# Reading a minibinder's interface with Imm1

The binder covers a patch of strands and surrounding loops on Imm1, an immunity protein from Amycolatopsis. The strands display aromatic and charged side chains, against which the 69-residue minibinder lays two helices joined by a loop.

Target sequence: MIEAWYDGNASGATTVTTAADLDRVLDVVAAMDGPTLAELYTDGDPEKSWLEIGLHGERASLRYVGDDAPNGAHSKGGTFPLPEHGEVLYYFMNNPREYPHDAEIPADLARQAAHDFLTSGGQRPSGVNWTEQDGPL

Starting binder: PKKLDEMTPKEKVEAFMKELKQIIDKFASEVKRVLKAALGISDKTIGAIRYALMKAVDEIQTAIKKLLQ

Co-folded model of the target and the binder:
Amino acid sequence: MIEAWYDGNASGATTVTTAADLDRVLDVVAAMDGPTLAELYTDGDPEKSWLEIGLHGERASLRYVGDDAPNGAHSKGGTFPLPEHGEVLYYFMNNPREYPHDAEIPADLARQAAHDFLTSGGQRPSGVNWTEQDGPL
Amino acid sequence: PKKLDEMTPKEKVEAFMKELKQIIDKFASEVKRVLKAALGISDKTIGAIRYALMKAVDEIQTAIKKLLQ
Repeated sequence: MIEAWYDGNASGATTVTTAADLDRVLDVVAAMDGPTLAELYTDGDPEKSWLEIGLHGERASLRYVGDDAPNGAHSKGGTFPLPEHGEVLYYFMNNPREYPHDAEIPADLARQAAHDFLTSGGQRPSGVNWTEQDGPL
Repeated sequence: PKKLDEMTPKEKVEAFMKELKQIIDKFASEVKRVLKAALGISDKTIGAIRYALMKAVDEIQTAIKKLLQ
């Protein structure tokens, strides 16, 4: 199971155990106005791993944090034009979070990666190209 | 958009706790930036601290909403 944190939930975190649970969370995030981020925690335990998924129309970005990437690894796209301002922003708790300018991948690929994260018990999704590990800075 | 005087007590609590989560997330991001620069601590380690703060806010919200029943 995963614990989902996202702005559209008035009751705090949402427990996700099934694919349908995950799709309900992702549909809420995708329907929000502007680029919006959810945080998915393996078993509600940040000591295990978490996946960040930002959704904005047909575009998305991912960041994985776990034992094999303790400073995080981002999705690495190449399909979309670079953003006009040279940065990609997704909002979590109404705060901007920066993603690398080349992080964006198709939303359907990112949603599949989130499902793979759920079914693997919190492993880094293999169907996505990742940066190496982000540096400590 | 709903005005403050048009809100139920539960809606007021939810709006306040949403603001508090925003402040905590922003504060935790600044603490993370400083601690990573100063100590080289991994994002995974700092993220556990941020998660604990956000979880405490959710527990407080739940407790307050029960008192308003």

Every structure and binding outcome here is a computed prediction, with no affinity measurement behind it. Each mutant is compared with the parent, the best design up to that point. Substitutions are always in the binder.

## 1. S42→T

S42, in the binder's loop, rests against target P70. S42→T appears beneficial to predicted binding and is carried forward. Threonine reaches target N71 as well as P70, so its extra methyl group probably improves the fit while preserving the hydroxyl.

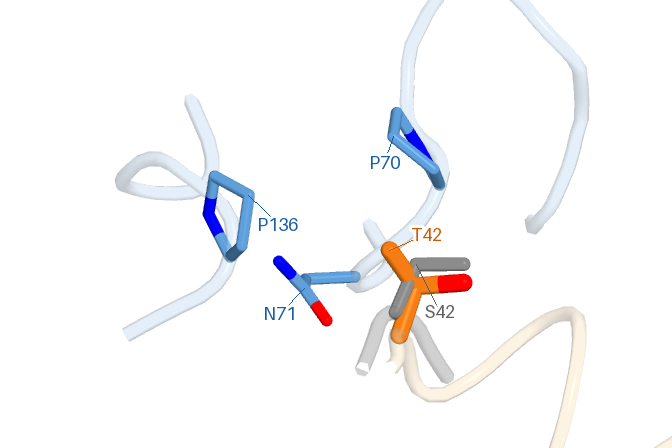
S42→T beside target P70, N71 and P136, with the old side chain gray, the new one orange and target residues blue. Here and below, any dashes link polar atoms that lie close in one sampled model; the discussion ignores those that don't recur across predictions.

## 2. E14→I, K21→D and M54→F

In the first helix, E14 grazes target A10 and K21 lies against target M93. In the second, M54 touches target W5. Computationally, this mutant binds far less favorably than the parent and is discarded. I14 has no steady partner, D21 still meets M93, and F54 touches W5 and M93. Binder Q61 loses its hydrogen bond to A10's backbone, but no single substitution can be blamed.

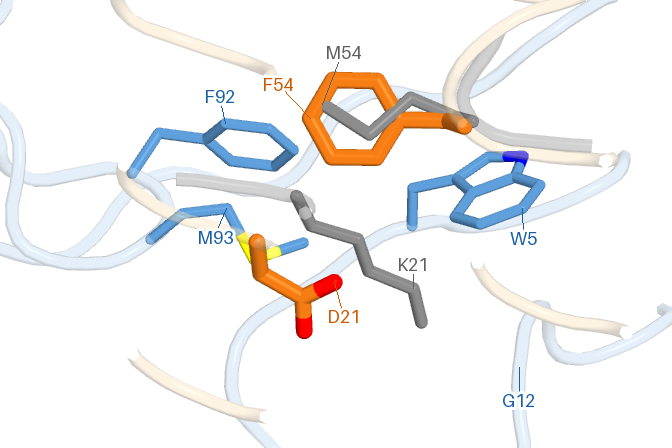
M54→F and K21→D near target W5, F92 and M93.

## 3. Q22→A, M54→F and Q61→E

Q22, in the first helix, touches target M93 and hydrogen-bonds through its backbone to target N95. M54 meets target W5, and Q61, in the second helix, bonds to target A10's backbone. Together the substitutions are neutral for predicted affinity, so the parent stays. A22 keeps its contacts, F54 adds target F92 and M93, and E61 only brushes A10. Gains and losses may cancel, though phenylalanine at 54 seems tolerable in this setting.

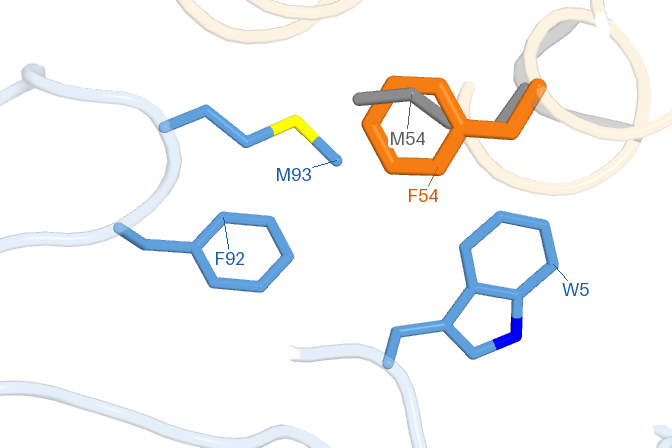
M54→F among target W5, F92 and M93.

## 4. K36→L

K36, in the first helix, hydrogen-bonds to target N71 in the parent. The way I see it, K36→L is a large loss for predicted binding, and it is dropped. Leucine cannot make that bond and only skims target P136. Binder T42 also loses N71, suggesting that lysine helps seat the neighboring loop.

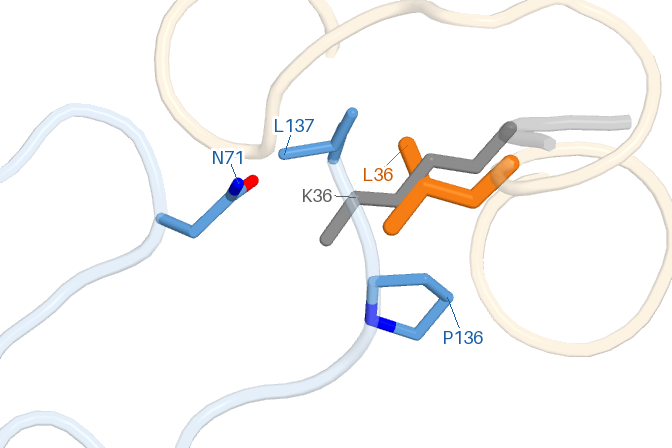
K36→L near target N71, P136 and L137.

## 5. R50→K

R50, in the second helix, forms a salt bridge with target E39 and hydrogen-bonds to target Y41, but sits near the like charge of target R97. R50→K appears beneficial in the model and joins the parent. Lysine keeps the bridge, remains near R97 and gives up the Y41 bond. Binder Q22 gains target N94 and binder D25 gains target M93, so the slimmer side chain may let the first helix settle closer.

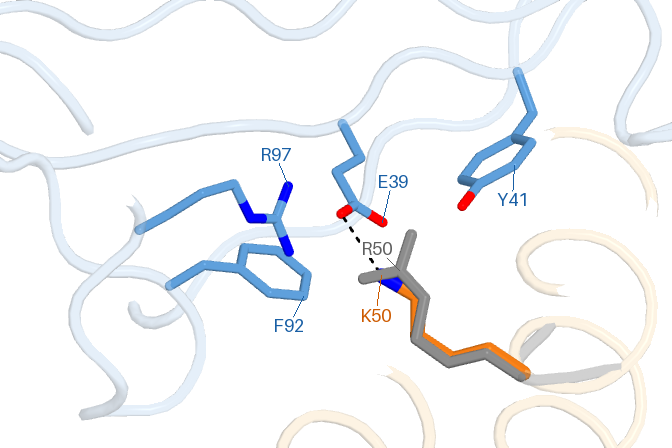
R50→K among target E39, Y41, F92 and R97.

## 6. Y51→R

Y51, in the second helix, nestles among target E3, W5, Y41, G44 and P46, hydrogen-bonding to E3 and the G44 backbone. Computationally, Y51→R binds much less favorably and is rejected. Arginine makes a salt bridge with E3 and still touches W5, Y41 and P46, but loses G44. Charge pairing apparently cannot replace a flat ring with a well-placed hydroxyl.

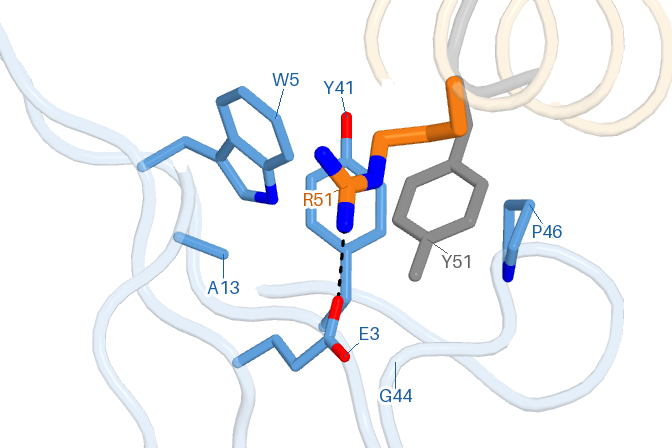
Y51→R with target E3, W5, Y41, G44 and P46.

## 7. S29→H

S29, in the first helix, has no steady contact with the target. The S29→H substitution reduces predicted affinity and is not kept. Histidine finds no lasting partner either, so the contacts leave this loss unexplained.

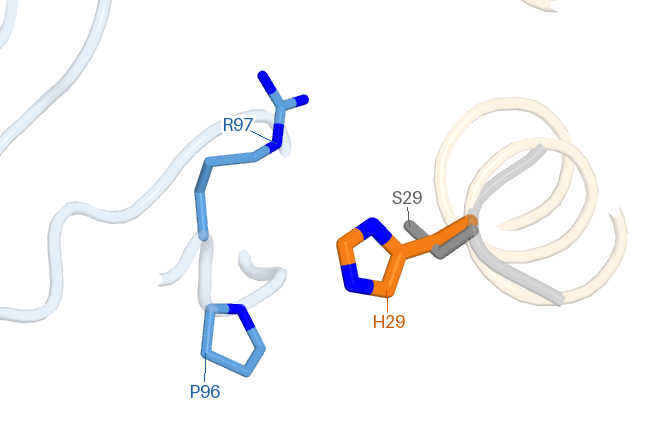
S29→H near target P96 and R97.

## 8. M54→Y

In the current parent, M54 lies against target W5 and M93. I read M54→Y as a loss for predicted binding, so methionine stays. Tyrosine keeps W5 but trades M93 for target F92, and the first-helix contacts gained in mutant 5 disappear. Since phenylalanine was tolerated in mutant 3, the hydroxyl may be the problem, although that comparison involves other substitutions.

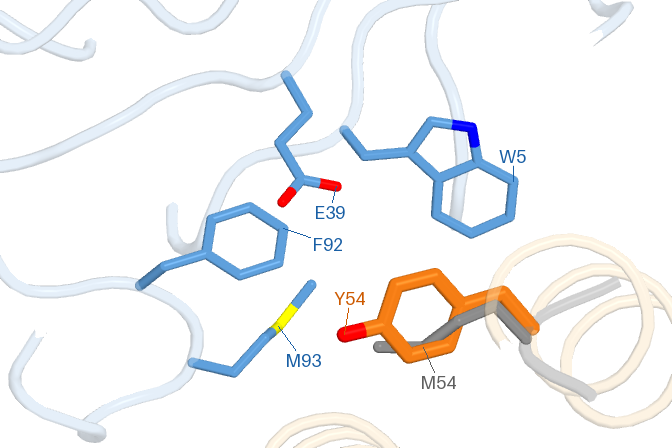
M54→Y among target W5, E39, F92 and M93.

## 9. Y51→D

Y51 spans the target pocket of E3, W5, Y41, G44 and P46. Y51→D appears strongly detrimental to predicted binding and is discarded. Aspartate retains only P46 and brings negative charge close to E3. With both charges faring badly here, the site probably needs tyrosine's shape and hydrogen bonding.

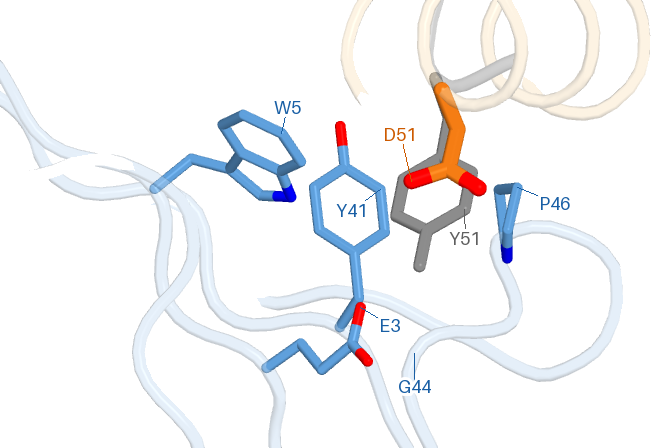
Y51→D with target E3, W5, Y41, G44 and P46.

## 10. K18→G, Q22→E and A48→I

In the first helix, K18 brushes target D7, while Q22 touches target M93 and N94 and bonds through its backbone to N95. A48, in the second helix, meets target P46. Computationally, this mutant binds more favorably and becomes the parent. G18 has no steady contact, E22 keeps glutamine's contacts, and I48 adds target E47, while binder K44 loses its salt bridge to E47. Isoleucine's larger surface could help, but its contribution is not isolated.

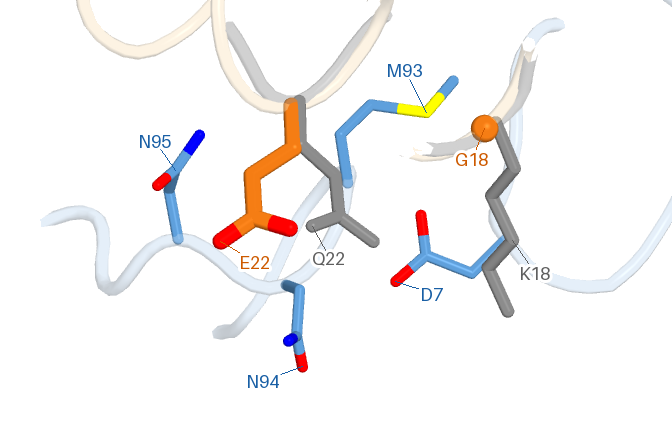
Q22→E and K18→G near target D7, M93, N94 and N95.

## 11. D58→N

D58, in the second helix, touches target W5 and G12 and hydrogen-bonds to target A13's backbone. The D58→N substitution is neutral for predicted affinity and is not adopted. Asparagine keeps only W5, suggesting that the charge and those loop contacts contribute little.

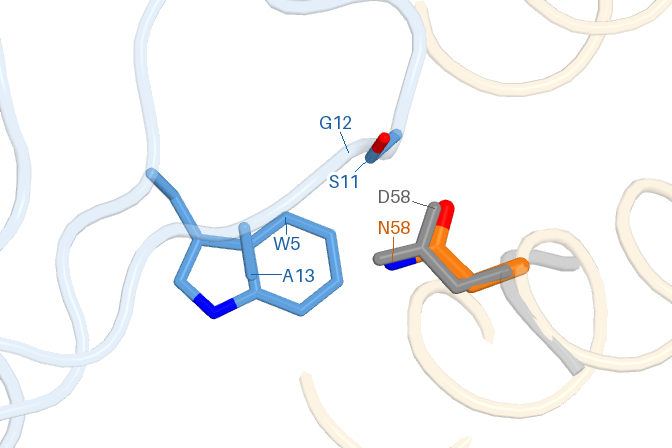
D58→N beside target W5, G12 and A13.

## 12. K44→Q

K44, early in the second helix, lies against target E47, V65 and P70. It forms a salt bridge with target D67 and hydrogen-bonds to the E47 and P70 backbones. To my eye, K44→Q is a non-event for predicted binding, so lysine stays. Glutamine loses the bridge but keeps those hydrogen bonds, adds one to target P46's backbone, and reaches target W50 and G66. A long, neutral hydrogen-bond donor seems able to compensate.

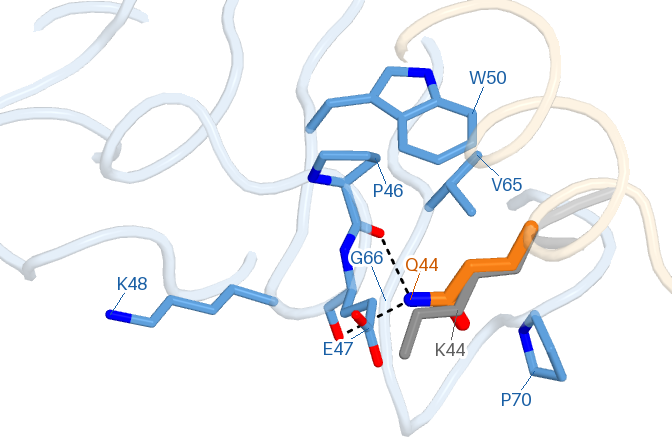
K44→Q among target P46, E47, W50, V65, G66 and P70.

## 13. K21→W

K21 rests against target M93. K21→W appears strongly detrimental in the model and is dropped. Tryptophan keeps M93 and reaches target W5, but neighboring binder E22 loses M93 and target N94. The bulky ring may pry the first helix out of position, so an added hydrophobic contact need not help.

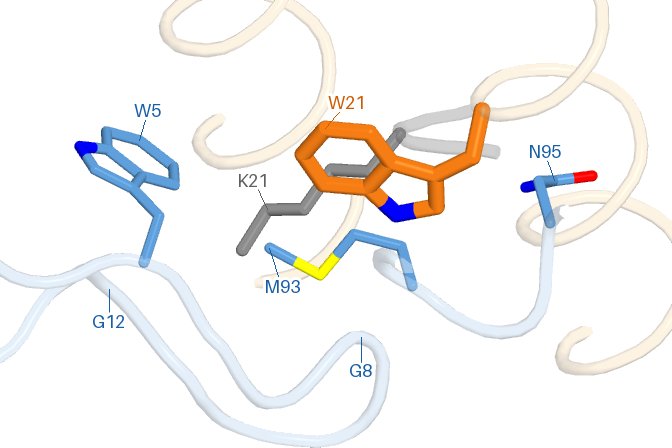
K21→W near target W5, M93 and N95.

## 14. K32→V, K44→V and K50→R

K32, in the first helix, sits near the like charge of target R63. K44 engages target E47, V65, D67 and P70, and K50 pairs with target E39. Computationally, this mutant binds far less favorably and is rejected. The model cannot place it reliably on the target, so its contacts cannot be read. It undoes the gain of mutant 5 and removes position 44's side-chain hydrogen bonding, but blame cannot be apportioned.

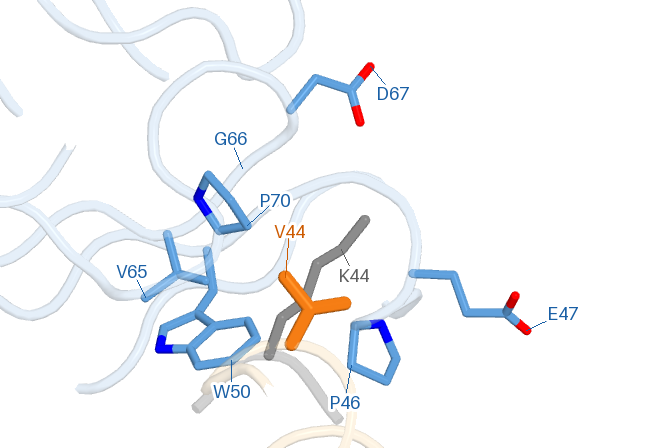
K44→V with target P46, E47, V65, D67 and P70.

## 15. K36→D

K36 donates a hydrogen bond to target N71. The K36→D substitution reduces predicted affinity and is not kept. Aspartate only grazes target G135, and binder T42 again loses N71. As with leucine, the likely cost is lysine's reach and its ability to donate that bond.

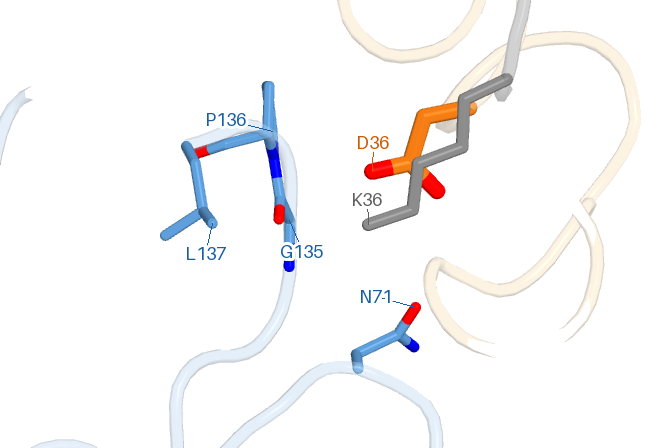
K36→D near target N71, G135 and P136.

## 16. K32→Y

K32 lies close to target R63, a potentially repulsive pairing. The way I see it, K32→Y is a large loss for predicted binding, so the parent stands. Tyrosine removes the like charge but makes no steady target contact. The contacts do not explain the loss.

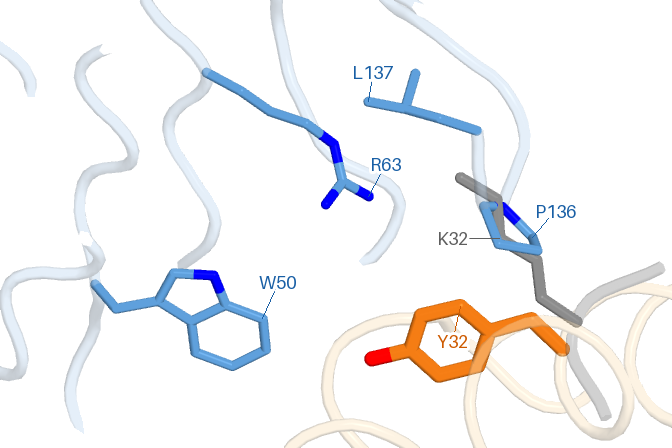
K32→Y near target W50, R63, P136 and L137.

## 17. T42→I

T42 sits against target P70 and N71. T42→I appears strongly detrimental to predicted binding and is discarded. Isoleucine keeps only N71, while binder K36 loses its bond to N71 and binder D43 loses its backbone bond to P70. This tight spot probably suits a small, hydroxyl-bearing side chain, with room for threonine but little more.

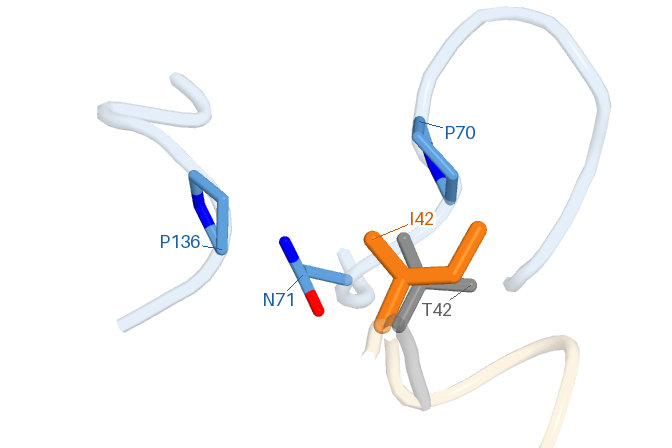
T42→I beside target P70, N71 and P136.

## What Imm1 wants from a binder

The best design is mutant 10, carrying K18→G, Q22→E, S42→T, A48→I and R50→K. It is predicted to bind far better than the starting design, with a confidently modelled interface.

Final binder: PKKLDEMTPKEKVEAFMGELKEIIDKFASEVKRVLKAALGITDKTIGIIKYALMKAVDEIQTAIKKLLQ

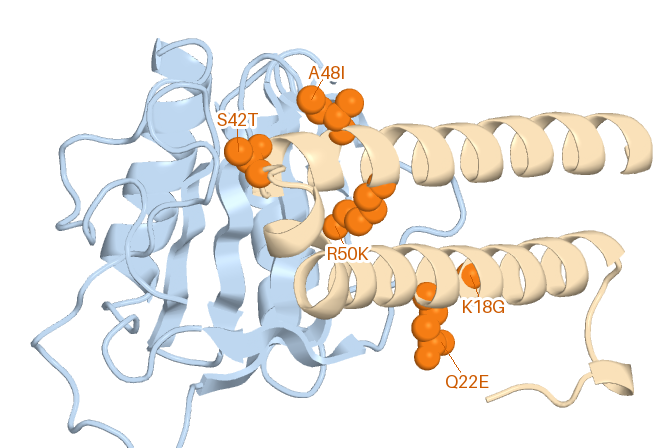
The final complex, with the target pale blue, the binder pale orange and side chains that differ from the start as orange spheres.

On the target's strands, the predictions favor binder tyrosine at 51, filling the pocket around target E3, W5 and Y41. They prefer lysine to arginine at 50, opposite target E39, and a nonpolar side chain such as methionine at 54, against target W5. At target P70 and N71, they favor binder threonine at 42, supported by lysine at 36. Position 44 accepts a long donor, either lysine or glutamine, and position 58 accepts aspartate or asparagine.

Binder D25, D43 and K55 form salt bridges with target R97, R63 and E3, respectively, but their importance is untested. G18, E22 and I48 are supported only as a group.

The predictions argue against a charge at binder position 51, isoleucine at 42, tyrosine at 54, tryptophan at 21, and leucine or aspartate at 36. They also disfavor histidine at 29 and tyrosine at 32, for reasons the contacts do not reveal.